A minibinder against a 4Fe-4S dicluster protein

The binder covered a surface formed mainly by two short helices and the cysteine-bearing loops beside them, where valine, proline and isoleucine side chains lay among polar and charged ones. This surface belonged to the target, a 4Fe-4S dicluster domain protein from the Terrabacteria group. All structures and binding outcomes described here were computed, and none was measured.

Target sequence: MAKFLVKFNVDKCKGCELCVSVCPKNILAISTTEVNAKGYHPASITDMDSCIGCASCATICPDCVISIYAE

Starting binder, 90 residues: SPSNMFFKFLDKVRKTVDKLAKKHPDDMDELKKLAKKGDKKKLHDLADKVADKWTKETFDDFKKEFPDVTFEMVRDNIKGSMILHAILAN

Backbone model:
Amino acid sequence: MAKFLVKFNVDKCKGCELCVSVCPKNILAISTTEVNAKGYHPASITDMDSCIGCASCATICPDCVISIYAE
Amino acid sequence: SPSNMFFKFLDKVRKTVDKLAKKHPDDMDELKKLAKKGDKKKLHDLADKVADKWTKETFDDFKKEFPDVTFEMVRDNIKGSMILHAILAN
């Protein structure tokens, strides 16, 4: 079972890009279309199937936006 | 359980990166410089190279504890952990 689900609490995200910088698979990006309740473009995942479950993004996030689940 | 095994793997990755960062301070210092500059491409290019090196040093140890692990799994997790270490260390 090598599949992972990444969830974002988008309304906490301030778009700092730290999670984007730390992802070893380069599968995170700031959304270009979504704007959250605080007026920021939140982080999103561009290729869920490539996630390896390392949790570096959840660890670095200063606003506790990211949760990772093993499926 | 599969979840328990995976958390043990991630814990070993973290401990391995902590140890190798001390053993190879020049590798980590260069990663820290690139993280500070914000050059994501250069950071990831160097991290790929360093993660490959650190995985070659430690893969047999990982394989002993986790027989089904692949070189790529270890390398990609070490890469993520080393970038995290470099960003947090300032």

At the start, binder helix 4 supplied most of the interface. Its Asp76 and Lys79 met the target loop at Lys25 and Pro24, while its Ile83, Leu84, Ile87 and Leu88 covered target Val22, Thr59 and Ile60. From binder helix 3, Lys40 and His44 reached the area around target Ser21. From helix 1, Phe6 rested on target Phe4 and Gly53. Each variant was built on, and compared with, the best design so far, called the reference.

The L43F/K79Y variant was predicted to perform far worse against the target than the reference. Binder Leu43 had only grazed target Ser21, but Lys79 had lain against target Pro24 and hydrogen-bonded to its backbone. A rigid tyrosine may have been unable to do both, although no reliable complex emerged to show this. Neither substitution was kept.

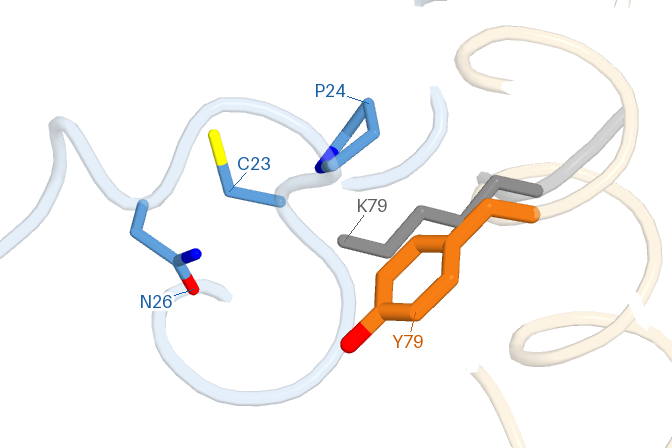
K79Y is shown near target Cys23, Pro24 and Asn26, with the old side chain gray, the new one orange and the target residues blue. Each close-up shows one of several predicted models, with close polar atoms joined by dashes; the description keeps to bonds found in a majority of the models.

For F71K/N77S/M82L/L84T, predicted affinity was about level, and the reference stayed. Binder positions 71 and 82 made no lasting contact, and 77 remained marginal. The shorter Thr84 kept target Thr59 but lost Val22 and Ile60. Helix 3 also lost some contact, while binder Glu72 gained a salt bridge to target Lys25, which may have compensated.

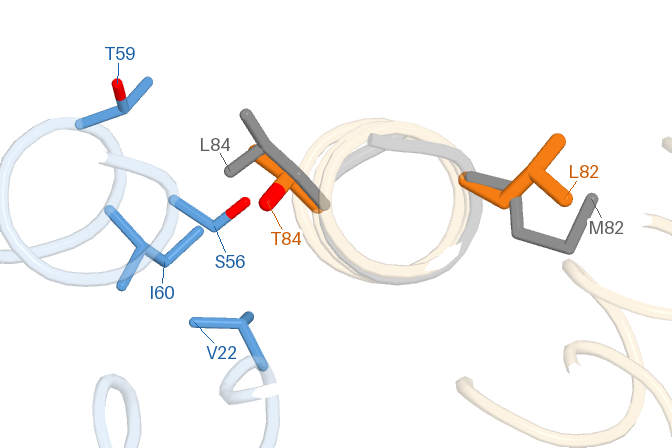
L84T and M82L are shown with target Val22, Ser56, Thr59 and Ile60.

With D76M/L88F, the modelled interaction was strongly disfavoured, and the pair was dropped. Methionine removed the charge with which binder Asp76 had paired with target Lys25, and phenylalanine added bulk where Leu88 had met target Ile60. Either could have been responsible, since the binder could no longer be placed with confidence.

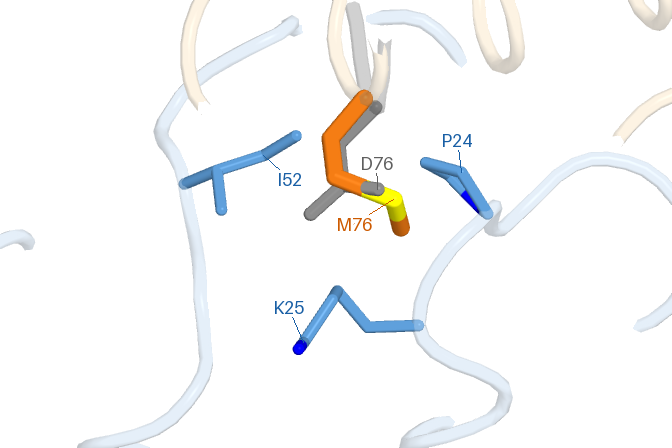
D76M is shown with target Pro24, Lys25 and Ile52.

The K40F/N77T/G80A/L84T variant showed much poorer predicted binding and was discarded. Binder Lys40 had formed a salt bridge with target Glu17, which phenylalanine cannot do. The other substitutions altered the side of helix 4 facing target Cys54, Ser56 and Thr59. Without a dependable bound structure, their effects could not be separated.

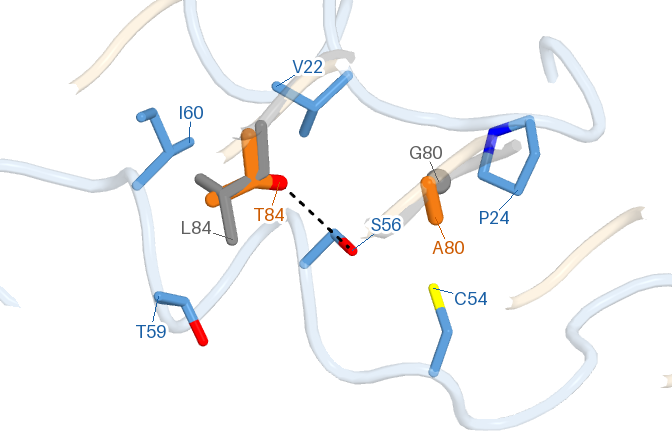
L84T and G80A are shown with target Val22, Pro24, Cys54, Ser56, Thr59 and Ile60.

In silico, H44Y/G80V lowered affinity sharply, so the starting design remained the reference. Binder His44 had hydrogen-bonded to target Asn26 and the Ser21 backbone, and the backbone of binder Gly80 to target Ser56. Both replacements were larger and may have crowded these close approaches, but the resulting arrangement was too uncertain to tell.

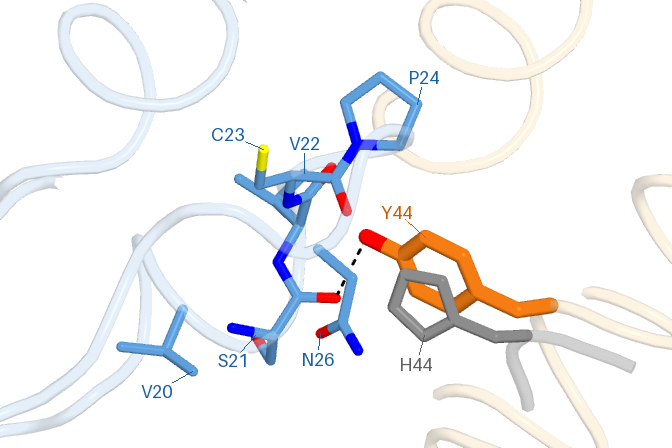
H44Y is shown with target Val20, Ser21, Val22, Cys23, Pro24 and Asn26.

Once given M73Q/G80A, the binder was expected to bind more strongly, and this became the reference. Binder position 73 had no steady contact before or after. At 80, the backbone hydrogen bond to target Ser56 gave way to alanine packing against target Pro24 and Cys54. A methyl group apparently fitted between the loops, though the gain belonged to the pair of substitutions.

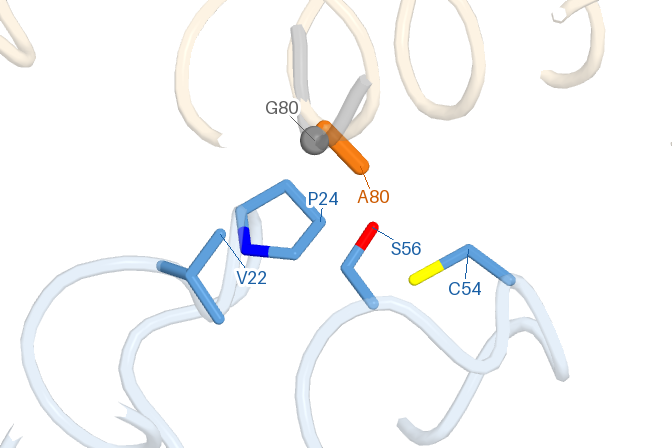
G80A is shown with target Val22, Pro24, Cys54 and Ser56.

Against the target, K79M/L84T was predicted to perform worse than the reference and was not kept. Binder Met79 still lay on target Pro24 but had no amino group to donate a hydrogen bond to its backbone. Thr84 exchanged leucine's packing on target Val22, Thr59 and Ile60 for a hydrogen bond to Ser56, which seemingly did not cover the losses.

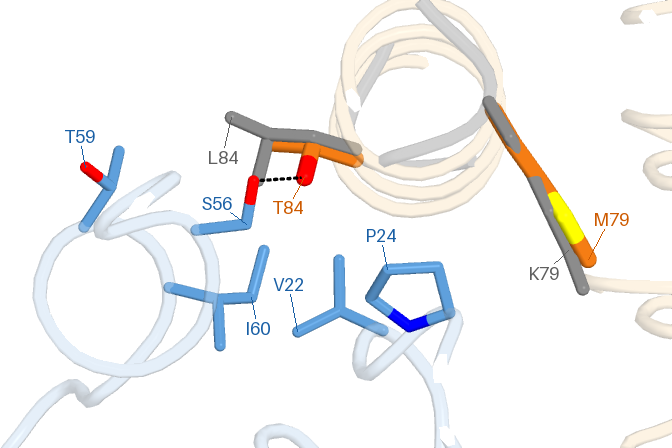
L84T and K79M are shown with target Val22, Pro24, Ser56, Thr59 and Ile60.

Computed affinity went down for K79M/A80G, leaving the reference unchanged. Binder Gly80 recovered its bond to target Ser56 at the cost of alanine's packing. Met79 again lacked the bond to target Pro24, and binder His44 lost its bond to the target Ser21 backbone. The repeated decline with Met79 suggested that lysine's polar tip mattered.

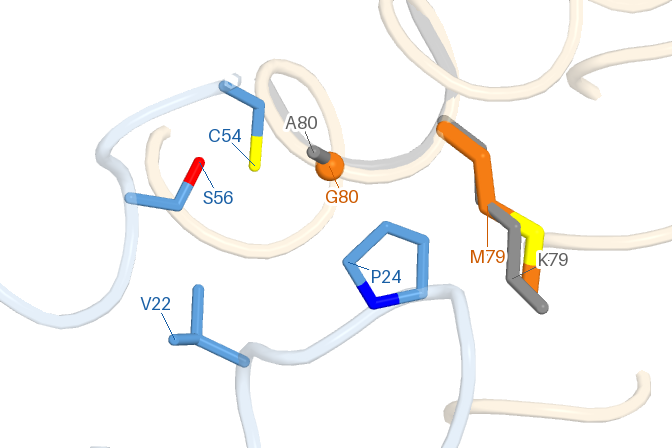
A80G and K79M are shown with target Val22, Pro24, Cys54 and Ser56.

Under D76E/A80R/L84M/I87K, interaction was predicted to be heavily disfavoured, and the set was rejected. Long, charged side chains replaced binder Ala80, which had sat against target Pro24 and Cys54, and Ile87, which had covered target Ser21, Val22 and Ile60. Crowding and buried charge were plausible causes, but there was no trustworthy complex to inspect.

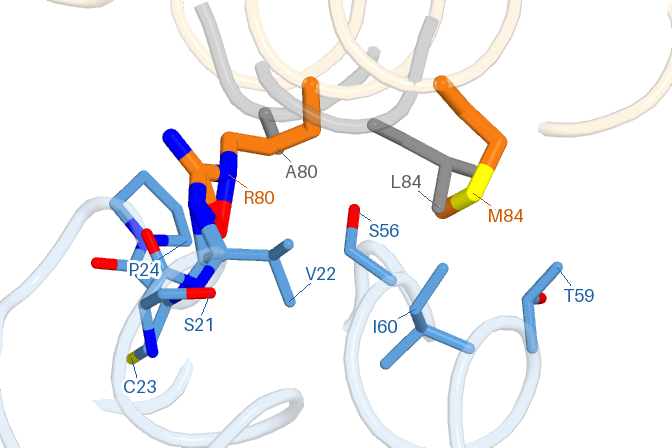
A80R and L84M are shown with target Ser21, Val22, Cys23, Pro24, Ser56, Thr59 and Ile60.

The L10H/D76M/K79F/L84H variant showed far poorer modelled binding and was set aside. It removed the binder's charged groups facing target Pro24 and Lys25. It also put polar histidines where Leu10 had touched target Cys54 and Leu84 had covered the patch around target Ile60. No convincing bound arrangement was found.

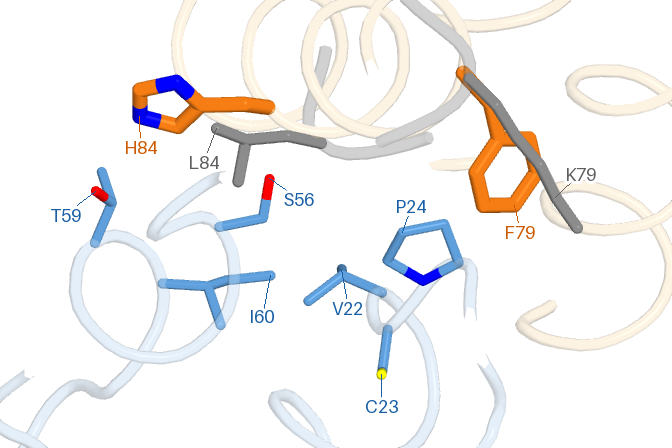
L84H and K79F are shown with target Val22, Cys23, Pro24, Ser56, Thr59 and Ile60.

In the calculations, D45K/D61E/F71K/A80G raised affinity, and all four were carried forward. Binder positions 45, 61 and 71 had no stable target contact in either form, and the restored Gly80 only brushed target Val22, Pro24 and Ser56. Binder Lys40 gained packing on target Glu17 and Val20, while Ile87 left target Ser21. These shifts did not clearly explain the improvement.

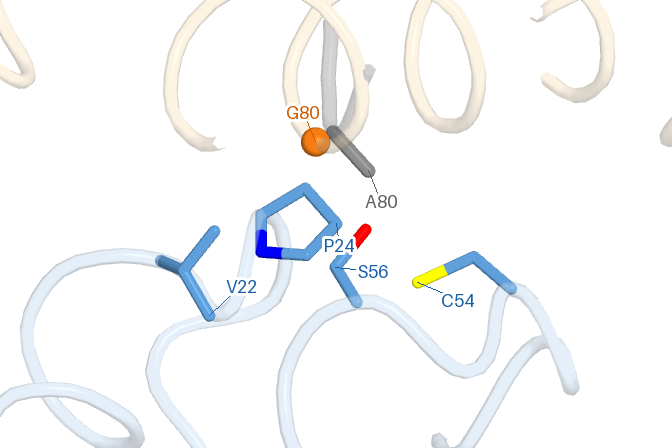
A80G is shown with target Val22, Pro24, Cys54 and Ser56.

With K40H/Q73E/R75K/G80A, the binder was expected to bind much less strongly, and none was retained. Binder His40 kept target Ser21 but lost the Glu17 salt bridge and the packing on Glu17 and Val20. Ala80 again met target Pro24 and Cys54, Glu73 skimmed target Met1, and position 75 stayed unengaged. The shorter, mostly neutral histidine was a likely cause, though it was not tested alone.

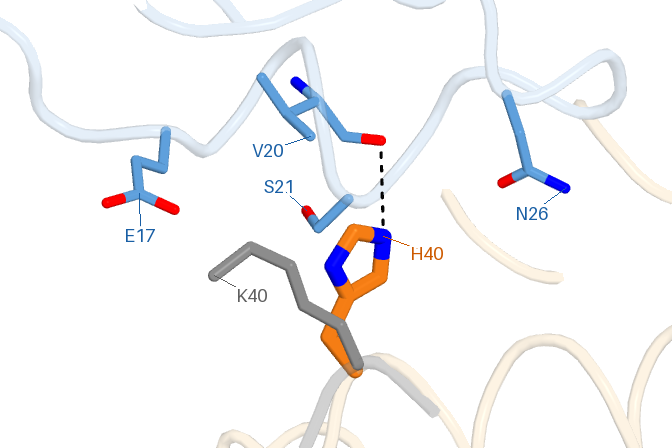
K40H is shown with target Glu17, Val20, Ser21 and Asn26.

The R14W/K79M variant was predicted to fare far worse than the reference and was dropped. Trp14, on binder helix 1, found no steady partner, like the arginine before it. Met79 once more forfeited the bond to target Pro24, and binder Lys40 lost its packing on target Glu17 and Val20. New contacts from binder Leu10 to target Cys54 and from Ile87 to target Ser21 apparently did not compensate.

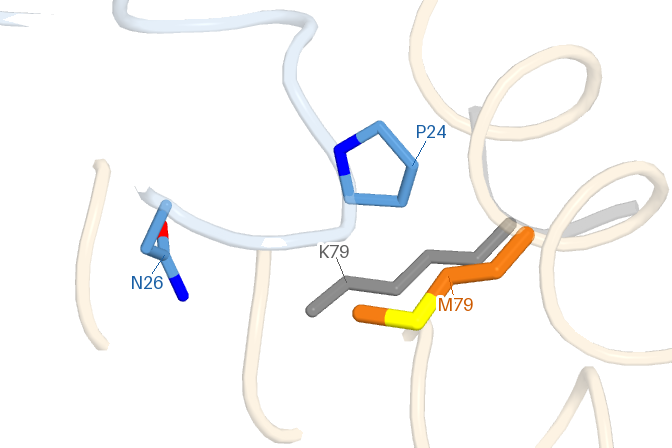
K79M is shown with target Pro24 and Asn26.

Predicted affinity went up for D52K/L84T, which became the reference. Position 52, on binder helix 3, stayed out of regular contact. Thr84 retained only target Thr59 from leucine's broader footprint, while binder Leu10 came to rest on target Cys54. The smaller footprint did not explain a gain, and the charge reversal or a shift of helix 1 may have contributed.

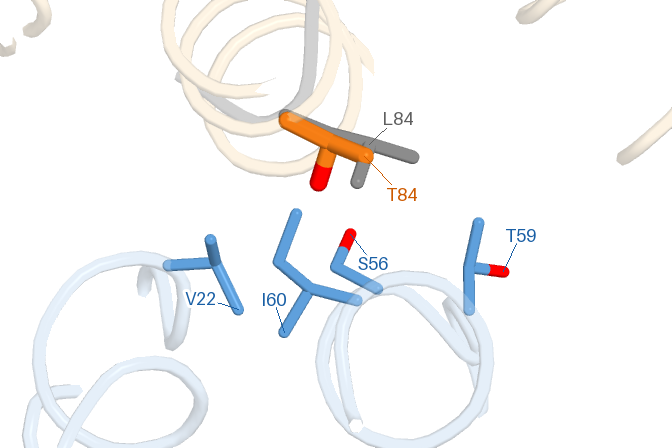
L84T is shown with target Val22, Ser56, Thr59 and Ile60.

With R14W/N77I, the modelled interaction was strongly favoured, and both substitutions joined the reference. Unlike Arg14, binder Trp14 hydrogen-bonded to the target Cys54 backbone and lay against Ser56 and Thr59, roles suited to an indole's NH and broad ring. Ile77 packed against target Cys54, which asparagine had scarcely reached. Binder Ser3 and Phe7 also met target Ala70, and Asp76 met target Ile52, although His44 lost its bond to target Asn26. Since Trp14 had made no steady contact when paired with K79M, its value probably depended on the surrounding residues.

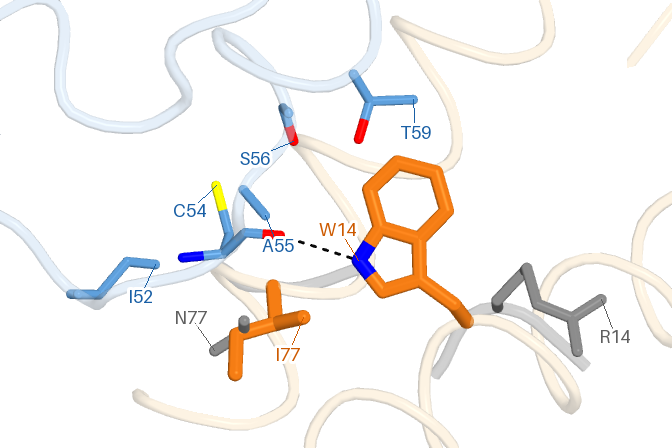
R14W and N77I are shown with target Ile52, Cys54, Ala55, Ser56 and Thr59.

The H44N/K79W variant showed poorer computed binding and was not adopted. The shorter binder Asn44 lost histidine's bond to the target Ser21 backbone. Trp79 spread over target Val22, Cys23 and Pro24 but gave up lysine's bond to the Pro24 backbone. Wider packing seemed an inadequate substitute for these hydrogen bonds.

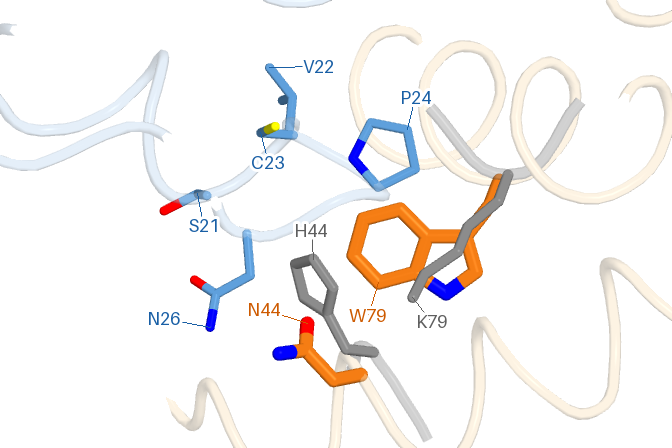
K79W and H44N are shown with target Ser21, Val22, Cys23, Pro24 and Asn26.

In silico, L10Y/E72K greatly reduced affinity, and the reference stood. Binder Tyr10 kept leucine's contact with target Cys54, added Ala55, and hydrogen-bonded to Thr59 and the Cys54 backbone. However, Lys72 put a positive charge near target Lys25, and binder Ser3 and Phe7 came away from target Ala70. Repulsion, displacement of helix 1, or both may have outweighed the new bonds.

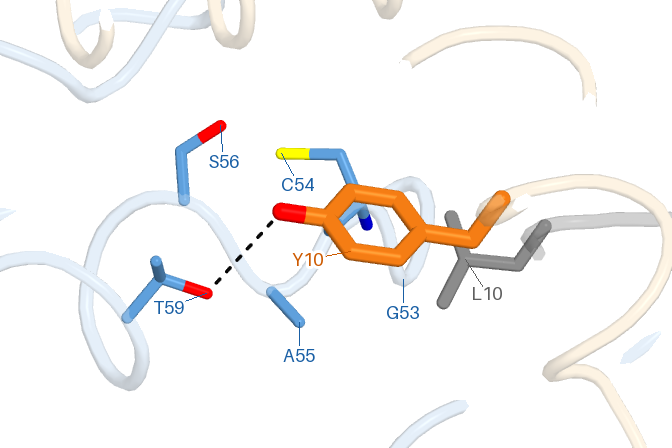
L10Y is shown with target Gly53, Cys54, Ala55, Ser56 and Thr59.

Carrying F6N/L10M/K40R/I77V, the binder was expected to bind far less strongly, and the variant was discarded. It removed the binder ring that had covered target Phe4 and Gly53, reshaped Leu10 and Ile77 beside target Cys54, and enlarged Lys40 beside target Ser21. Lost nonpolar packing was a reasonable guess, but the binder's position was too uncertain to confirm it.

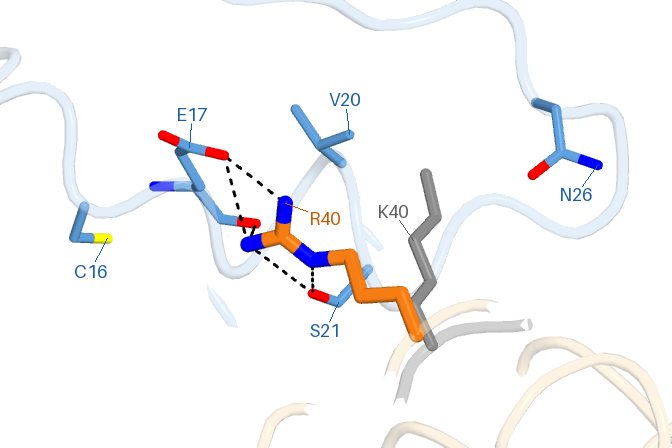
K40R is shown with target Cys16, Glu17, Val20, Ser21 and Asn26.

The best design overall was the reference established by R14W/N77I. It carried R14W, D45K, D52K, D61E, F71K, M73Q, N77I and L84T, with position 80 back at glycine. Its predicted binding was far better than that of the starting design, and its interface was modelled with confidence.

Final binder: SPSNMFFKFLDKVWKTVDKLAKKHPDDMDELKKLAKKGDKKKLHKLADKVAKKWTKETFDEFKKEFPDVTKEQVRDIIKGSMITHAILAN

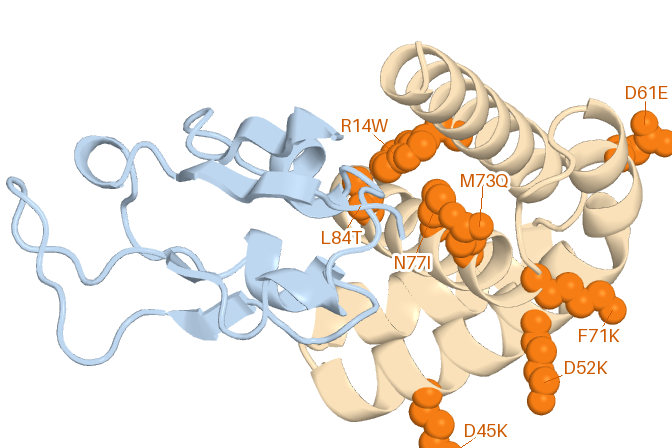
The whole final complex is shown with the target pale blue, the binder pale orange and the side chains that differ from the start as orange spheres.

The predictions favoured a binder that surrounded target Cys54 with nonpolar side chains, namely Leu10, Ile77 and Trp14, the last also donating a hydrogen bond to the target backbone. Binder Ser3, Phe6 and Phe7 extended this surface to the target strands at Phe4 and Ala70. The target patch of Val22, Thr59 and Ile60 suited aliphatic residues at binder positions 83, 87 and 88, with leucine or threonine at 84. Position 80 suited glycine or alanine, and in the final design the backbones of binder Gly80 and Ser81 hydrogen-bonded to target Ser56.

On the polar side, the predictions favoured keeping binder Lys79 and His44 as donors to the target backbone at Pro24 and Ser21, Asp76 opposite target Lys25, and Lys40 near target Ser21. Every variant that replaced one of these lost ground. So did those with bulk at binder position 80, a charge at 87, or a lysine facing target Lys25. Because substitutions always came in groups, these preferences remained inferences from combinations.